Nanobody variants against a Lachnospiraceae shikimate kinase

The target is shikimate kinase from Lachnospiraceae: MNSLQKQHLILIGFMGTGKSTVARQLSRQLELPFFEMDEMIVQEQGMEISNIFQEKGEAYFRDLETALLKKLLQEEKGILSCGGGIILRDENIQAMKKHGTVILLTAKPETILKRVQHNQSRPVLNGKKNIDDITKLMKEREERYHMTADILISTDGKSLSQICEEIADMITK

The starting nanobody, numbered sequentially rather than by an antibody scheme, is: QVQLVESGGGLVQAEGSLRLSCLVSGDDFSEYIMGWYRQAPGKQREFVARIYRNGSAAYADSVRGRFTISKDNSKKTLYLQMGSLQPEDTAVYYCRLFDGLDYWGQGTQVTVSS

In silico complex, binder last:
């Protein structure tokens, strides 16, 4: 395989940047299937990610994440909505850059906090409820996000329609 | 929760025809991208056909020109019209649906006798 696998659209970014919503809308606009990787892992394991971390450990979850990524990148062209930690493994970064166009969605820490403040299903954020903790976590991952991305899209102050049009314009250049 | 139920399989002679159906329980049937896959004994599951929201379709090279994928939004049903069947088309055929998650039916057996 072949040029179809090199055409995947891969959404990365910190939690709360709207990757899932953007993936669904791009799927409609581009007529491509989309995949919610974290939700697929939850479906396959029959338990929430926080419970996977607690009962089986983070390394176990990262193994599932890597395996699912590689499986999806071998299928027909699609849109992958990746978990926030996908960039923590170099082999994931290498696979993404080899098989697709990587799109980084960003938002300011304040925006992230507002979007995730009522969501306790993200193990990395458990106990991290303020702007300083979120900013620190975002900073720790910032370089890896930027080294992975082919396209960077800020989501602050933009509608879903604006974000998706900007992405569509950039992937057709 | 989405459920997929395939039907229409059976035994057919070479050069014959069958029409497979996949009934979908989801509320947003018209918004789904769907497809058919098949698995012959001892082989990996392989892509057969996919239909997009607007009705356009993609096919594996091995079935192009012989199979037609279609859907009826009002009946929430995906179809695969299979013509000019050959023994090599013998497999369990699966309906697949993409909506953030990956949904599969349980499959329907198609057996093509020589």
């Amino acid at each position: 395989m072949n040029s179809l696998q090199k055409q995947h659209l891969i959404l990365i970014g910190f939690m709360g940047t709207g990757k899932s919503t953007v993936a669904r809308q791009l799927s409609r606009q581009l007529e491509l299937p989309f995949f919610e990787m974290d939700e697929m892992i939850v479906q396959e394991q029959g338990m929430e990610i926080s419970n996977i971390f607690q009962e089986k450990g983070e390394a176990y979850f990262r193994d599932l994440e890597t395996a699912l990524l590689k499986k999806l990148l071998q299928e027909e062209k699609g849109i992958l909505s990746c978990g926030g930690g996908i960039i923590l493994r170099d082999e994931n970064i290498q696979a993404m850059k080899k098989h697709g166009t990587v799109i980084l969605l960003t938002a300011k820490p304040e925006t992230i906090l507002k979007r995730v403040q009522h969501n306790q299903s993200r193990p990395v954020l458990n106990g991290k409820k303020n702007i300083d903790d979120i900013t620190k976590l975002m900073k720790e991952r910032e370089e890896r996000y930027h080294m992975t991305a082919d396209i960077l899209i800020s989501t602050d102050g933009k509608s879903l329609s604006q974000i998706c049009e900007e992405i569509a314009d950039m992937i057709t250049k | 929760q989405v459920q997929l139920v395939e039907s229409g399989g059976g035994l057919v002679q070479a050069e014959g025809s069958l029409r497979l159906s996949c009934l979908v329980s989801g509320d947003d049937f018209s918004e789904y991208i769907m497809g058919w896959y098949r698995q012959a004994p001892g082989k990996q599951r392989e892509f057969v056909a996919r239909i997009y929201r607007n009705g356009s379709a993609a096919y594996a090279d091995s079935v192009r020109g012989r199979f037609t994928i279609s859907k009826d939004n009002s009946k929430k049903t995906l179809y695969l019209q299979m013509g000019s069947l050959q023994p090599e088309d013998t497999a369990v055929y699966y309906c697949r649906l993409f909506d953030g998650l990956d949904y599969w039916g349980q499959g329907t057996q198609v057996t093509v006798s020589s």

All structures here, and the effect of every sequence change, are computed predictions rather than measurements.

The first variant, Arg50Lys in the binder's CDR2, is predicted to be harmful. Arg50 rests against the target's Glu76 and forms a salt bridge with it, whereas the lysine variant cannot be placed reliably on the target. Lysine keeps the charge, so arginine's reach or broad, flat tip may matter. The starting design remains the reference for comparison.

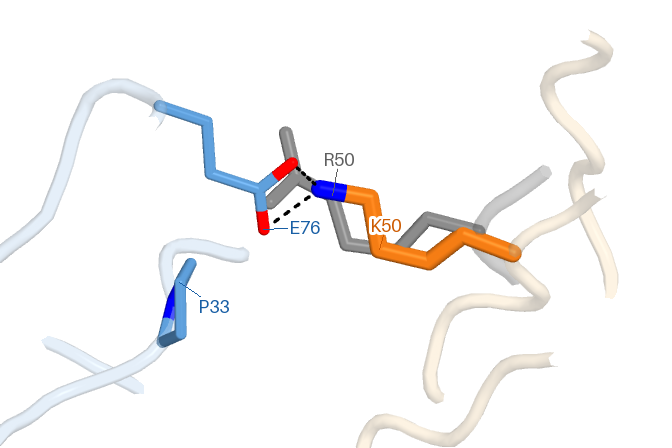
Arg50Lys near the target's Pro33 and Glu76, with the old side chain gray, the new one orange and target residues blue. Here and below, any dashes link polar atoms that lie close in one sampled model; the text goes by what most predictions agree on, which may be fewer bonds.

Arg50Thr is also predicted to do harm. Again no trustworthy binding arrangement emerges, so there are no new contacts to read. Threonine is short and neutral, and could not reproduce the salt bridge to the target's Glu76. Arg50 stays.

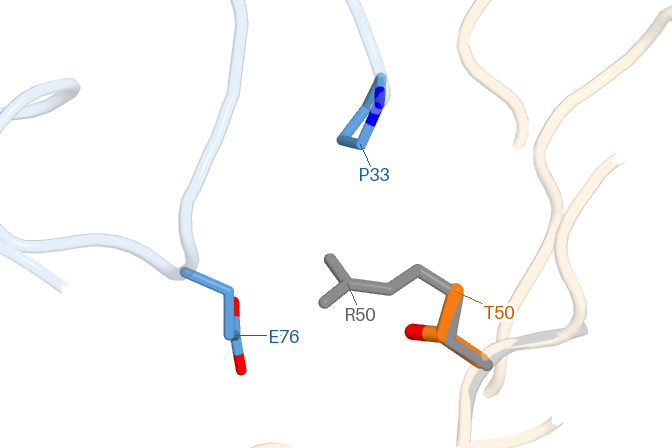
Arg50Thr laid onto the earlier design's pose, with the target's Pro33 and Glu76.

Asp102Ser, in CDR3, is predicted to be very helpful. The aspartate lies against the target's Met40, while serine only grazes Met40 and Gln43. No new bond explains the gain. One possibility is that it removes an unpaired negative charge from beside a greasy methionine, on a helix that also carries the acidic Glu39. This variant becomes the reference.

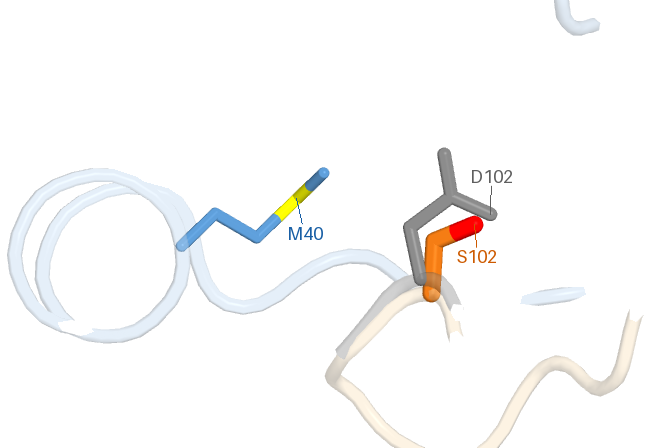
Asp102Ser beside the target's Met40.

Next comes Tyr52Ser in CDR2, with a helpful predicted effect. Tyrosine simply leans on the target's Glu31, while serine keeps that contact and adds a hydrogen bond to its backbone. The binder's Asn54 now touches Glu31 too, and its Arg50 meets the target's Pro33, although its Arg53 gives up a salt bridge to Glu31. A smaller side chain may let the two loops settle closer together. The reference now carries both Ser52 and Ser102.

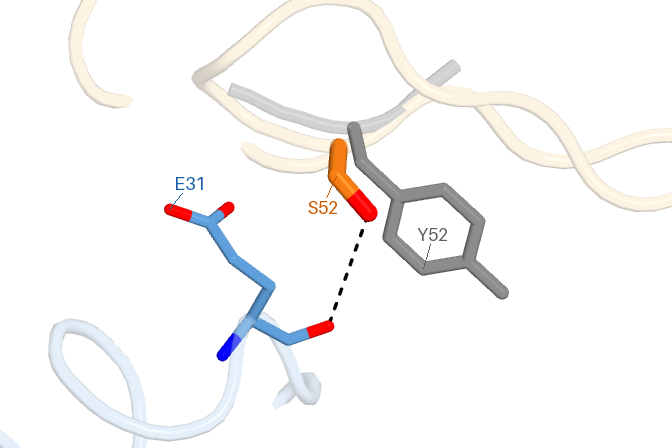
Tyr52Ser beside the target's Glu31.

For Ile33Thr in CDR1, the prediction is strongly harmful. Isoleucine covers the target's Glu31, Leu32 and Pro33, but threonine reaches only Pro33. The binder's Ser52 and Asn54 gain hydrogen bonds to Glu31, while its Arg53 loses one to the backbone of the target's Ser27. The new polar contacts apparently cannot replace a nonpolar side chain seated on this loop, and Ile33 is kept.

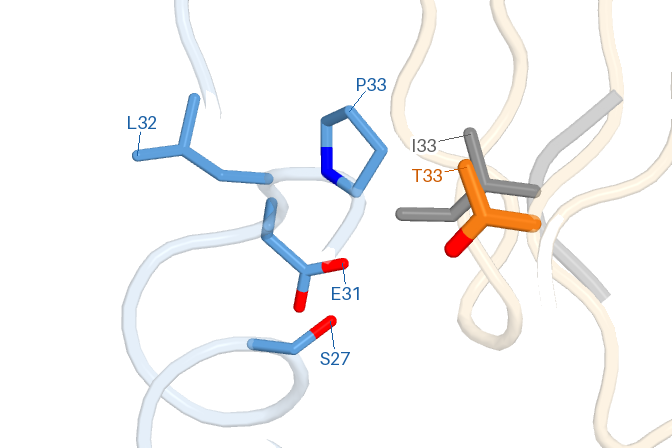
Ile33Thr with the target's Ser27, Glu31, Leu32 and Pro33.

Asp99His in CDR3 is predicted to be very harmful. Aspartate forms a salt bridge with Arg24 on a target helix, whereas histidine merely brushes the target's Phe34. A larger, mostly neutral ring is probably a poor partner for that arginine. The reference is unchanged.

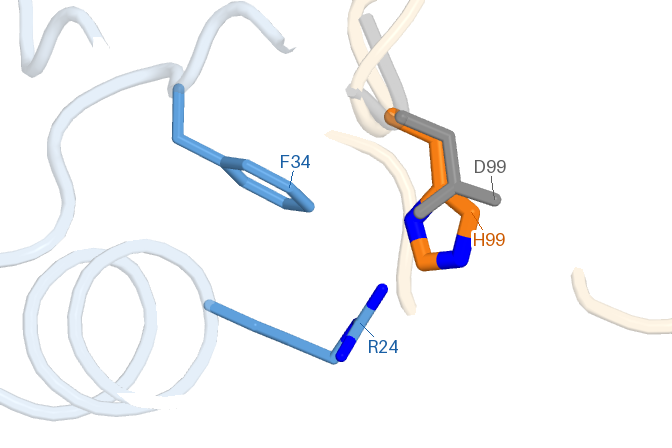
Asp99His near the target's Arg24 and Phe34.

Phe98Met, one residue earlier in CDR3, is predicted to be harmless, leaving the design about where it was. Both side chains sit against the target's Pro33 and Phe35, which suggests that this patch needs nonpolar bulk but not necessarily a ring. With no clear gain, the reference keeps Phe98.

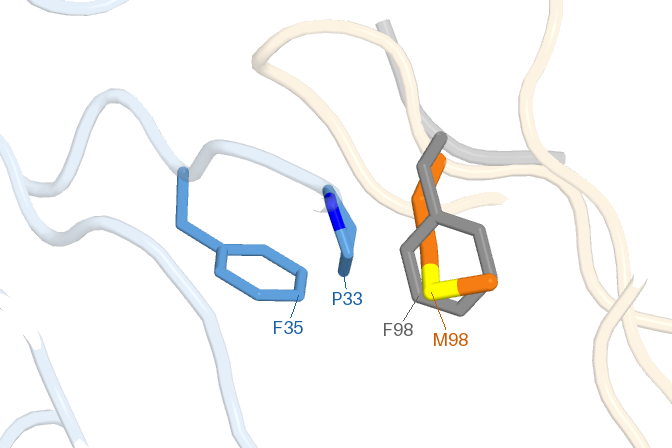
Phe98Met against the target's Pro33 and Phe35.

With Asp99Phe, the predicted harm is large. The salt bridge to the target's Arg24 disappears, and the ring makes only glancing contact with Arg24 and Phe34. Farther away, the binder's Arg50 leaves the target's Pro33, and its Ser52 loses the hydrogen bond to the target's Glu31 backbone. The bulky ring may shift the whole binder, and Asp99 stays.

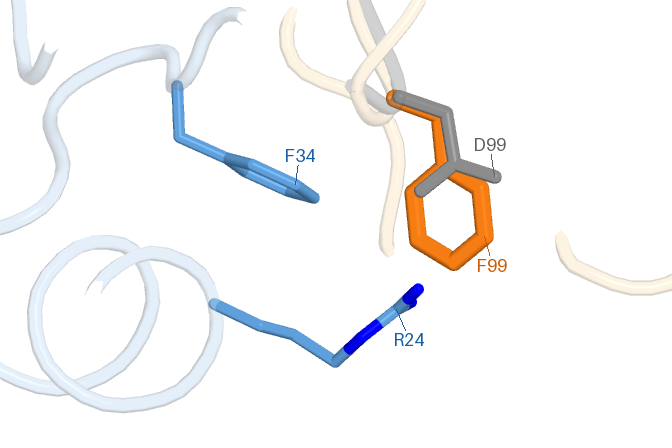
Asp99Phe near the target's Arg24 and Phe34.

Asn54Ser in CDR2 is predicted to be harmful. Asparagine rests on the target's Glu31. Serine hydrogen bonds to that residue instead, but the binder's Ser52 loses its bond to the Glu31 backbone. This looks like an unfavorable trade of packing and one hydrogen bond for another, so Asn54 is retained.

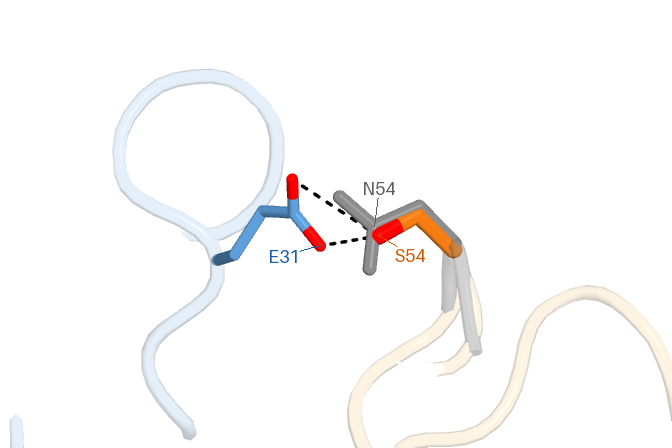
Asn54Ser beside the target's Glu31.

Ala58Lys, also in CDR2, comes out as harmless in the prediction, with no real change either way. Alanine has no consistent contact with the target, while lysine reaches the target's Glu76 to form a salt bridge. The added bridge may gain no more than it costs to restrain a flexible side chain and strip water from the charges. The change is not carried forward.

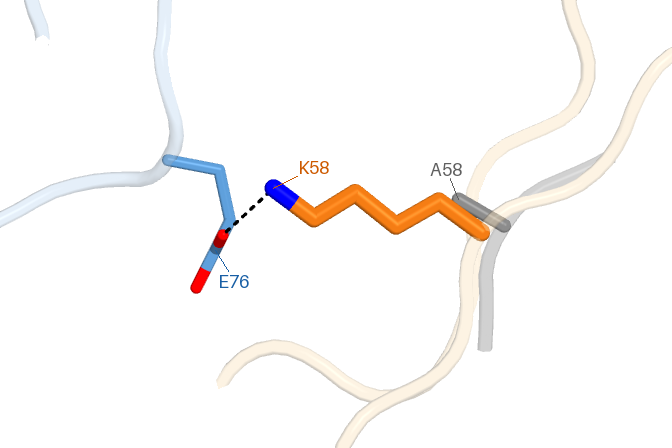
Ala58Lys near the target's Glu76.

Asp99Glu is predicted to be strongly harmful. Glutamate preserves the salt bridge with the target's Arg24 and adds contact with its Phe34, yet the binder's Ser52 loses its hydrogen bond to the target's Glu31 backbone. Charge alone is evidently not enough. The contacts do not fully explain the size of the drop, but the extra methylene may upset the spacing between the proteins. Aspartate remains.

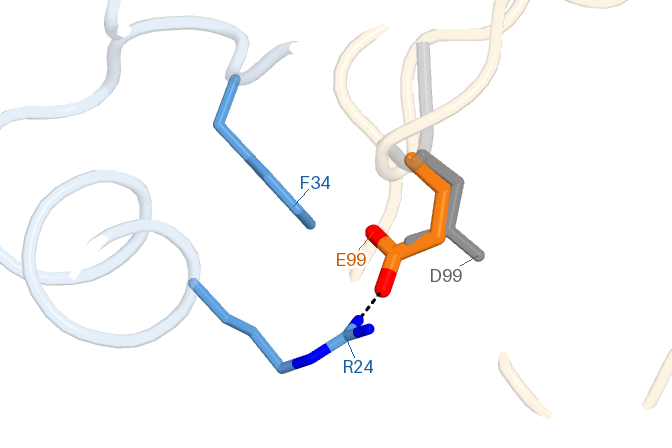
Asp99Glu with the target's Arg24 and Phe34.

Arg50Lys, this time on the reference with Ser52 and Ser102, is again predicted to be harmful. Here Arg50 lies against the target's Pro33 and no longer shows its original bridge to Glu76. Lysine only skims the target's Pro33 and Lys77, and the binder's Ser52 again loses its bond to the target's backbone. Arginine's size and shape seem to count for more than charge alone, and it is kept.

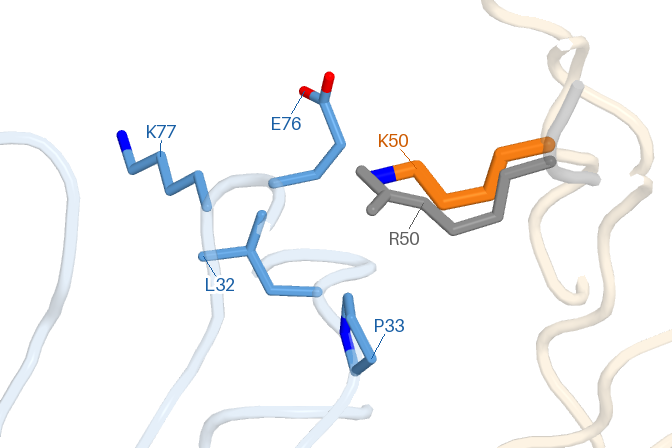
Arg50Lys with the target's Leu32, Pro33, Glu76 and Lys77.

Ser52Phe is predicted to do a great deal of harm. Phenylalanine still touches the target's Glu31 but has no hydroxyl to bond with its backbone. The binder's Arg53 regains its salt bridge to Glu31, but its Asn54 loses contact there and its framework residue Phe47 comes off the target's Glu76. As with the original tyrosine, a ring probably keeps CDR2 from settling in. Ser52 stays.

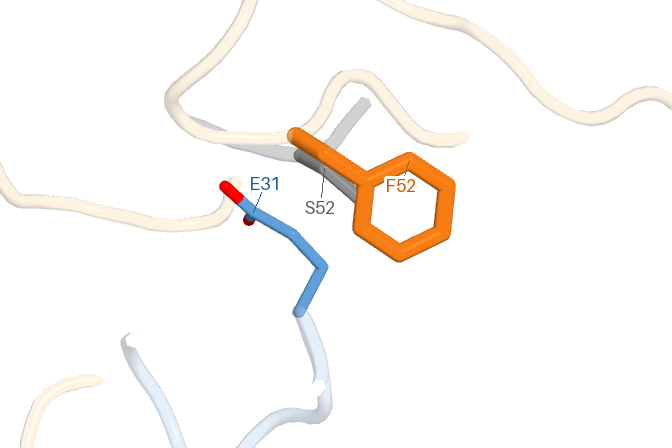
Ser52Phe beside the target's Glu31.

The predicted effect of Ser52Asp is harmful too. Aspartate stays against the target's Glu31, but replaces the hydrogen bond to its backbone with a close approach of two negative charges. The binder's Arg53 gains packing and a salt bridge with Glu31, while its Asn54 loses contact. Being small apparently does not suffice if the side chain is acidic, and the reference stands.

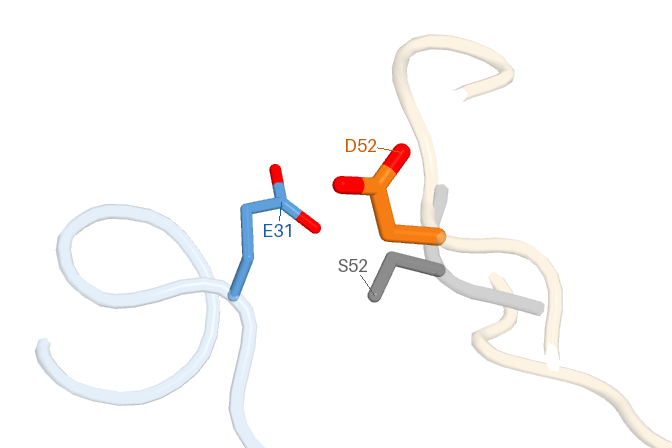
Ser52Asp beside the target's Glu31.

Arg96Tyr, at the base of CDR3, is predicted to be very harmful. Arginine forms a salt bridge with the target's Glu75, and with tyrosine the complex has no dependable predicted arrangement. The charge pair may help anchor the binder on this acidic loop, though the ring could also disturb CDR3 itself. Arg96 is kept.

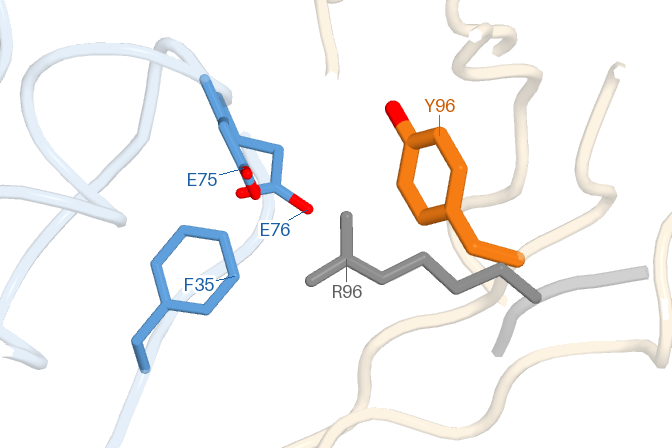
Arg96Tyr near the target's Phe35, Glu75 and Glu76.

Gly100Trp in CDR3 likewise brings large predicted harm. Glycine makes backbone-to-backbone hydrogen bonds with Phe34 and Glu36 along a target strand, while the tryptophan variant finds no convincing placement. Such pairing needs a close approach, which a bulky side chain probably blocks, and the loop may also rely on glycine's unusual backbone freedom. Gly100 stays.

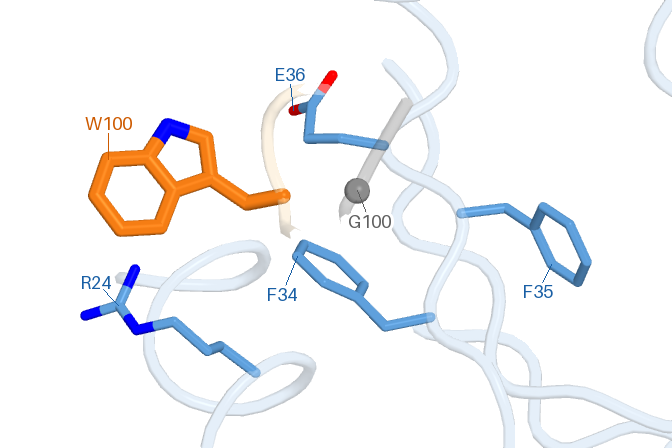
Gly100Trp with the target's Arg24, Phe34, Phe35 and Glu36.

Arg53Asp in CDR2 is predicted to be harmful. Arg53 hydrogen bonds to both the side chain and backbone of the target's Ser27, lies along its Arg28, and uses its own backbone to bond with the target's Glu31. Aspartate exchanges these for a salt bridge with Arg28. The binder's Asn54 and Ser56 gain hydrogen bonds to Glu31, but its Ser52 loses the bond to that residue's backbone and its Gly100 loses the one to the target's Phe34. The new bridge seems not to repay the disrupted network, so Arg53 remains.

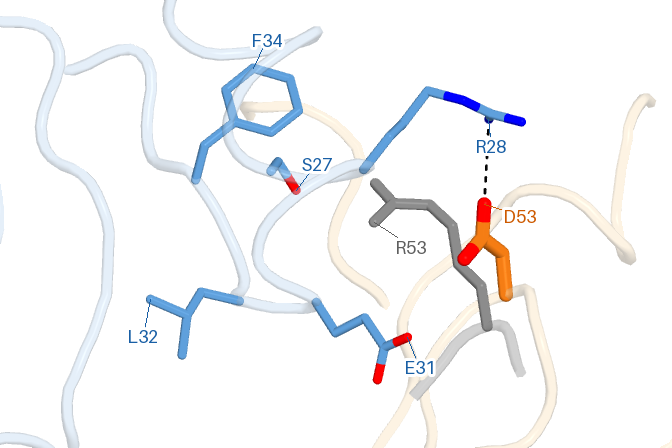
Arg53Asp with the target's Ser27, Arg28, Glu31, Leu32 and Phe34.

Asp99Ile is predicted to be severely harmful and is not adopted. Isoleucine gives up the salt bridge to the target's Arg24 and makes only faint contact with its Phe34. Together with histidine, phenylalanine and glutamate, this suggests that the position needs both a negative charge and a short side chain.

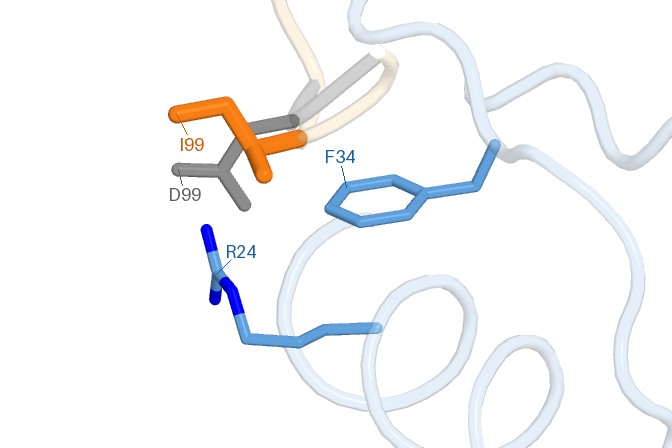
Asp99Ile near the target's Arg24 and Phe34.

The best design overall carries Tyr52Ser and Asp102Ser. It is predicted to be a large improvement on the start, with a confidently modelled interface: QVQLVESGGGLVQAEGSLRLSCLVSGDDFSEYIMGWYRQAPGKQREFVARISRNGSAAYADSVRGRFTISKDNSKKTLYLQMGSLQPEDTAVYYCRLFDGLSYWGQGTQVTVSS

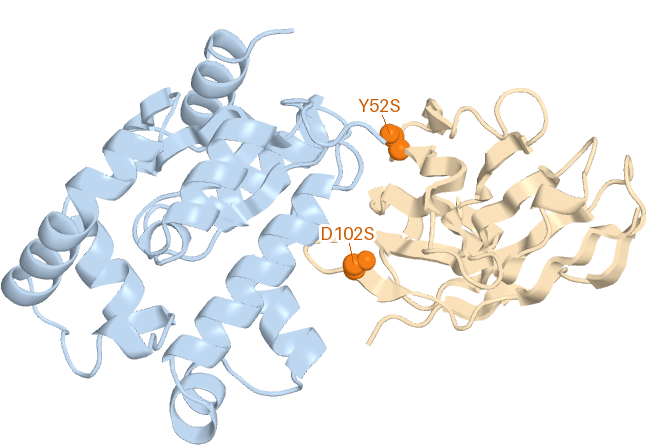
The final complex, with the target pale blue, the binder pale orange and the side chains that differ from the start as orange spheres.

The predictions favor a binder that lays its CDR3 backbone along the target's Phe34 to Glu36 strand, with glycine at position 100 and charge pairs nearby: binder Asp99 with target Arg24, and binder Arg96 with target Glu75. They favor nonpolar cover for the target's Leu32, Pro33 and Phe35, supplied by Ile33 and by phenylalanine or methionine at binder position 98. Binder Leu101 on the target's Glu39, Met40 and Gln43, and binder Phe47 on its Glu76, also contribute contacts, though neither was varied. Beside the target's Met40, serine is much preferred to aspartate at binder position 102.

In CDR2, the predictions favor a small, neutral hydrogen-bond donor at position 52 for the target's Glu31 backbone, asparagine at 54, and arginines at 50 and 53 to reach the target's Pro33 and Ser27. They argue against rings or an acid at 52, a shorter polar residue at 33, bulk at 100, and even the charge-preserving swaps at 50 and 99. New salt bridges bring no predicted gain in these variants, so the existing close fit deserves priority over adding charge pairs.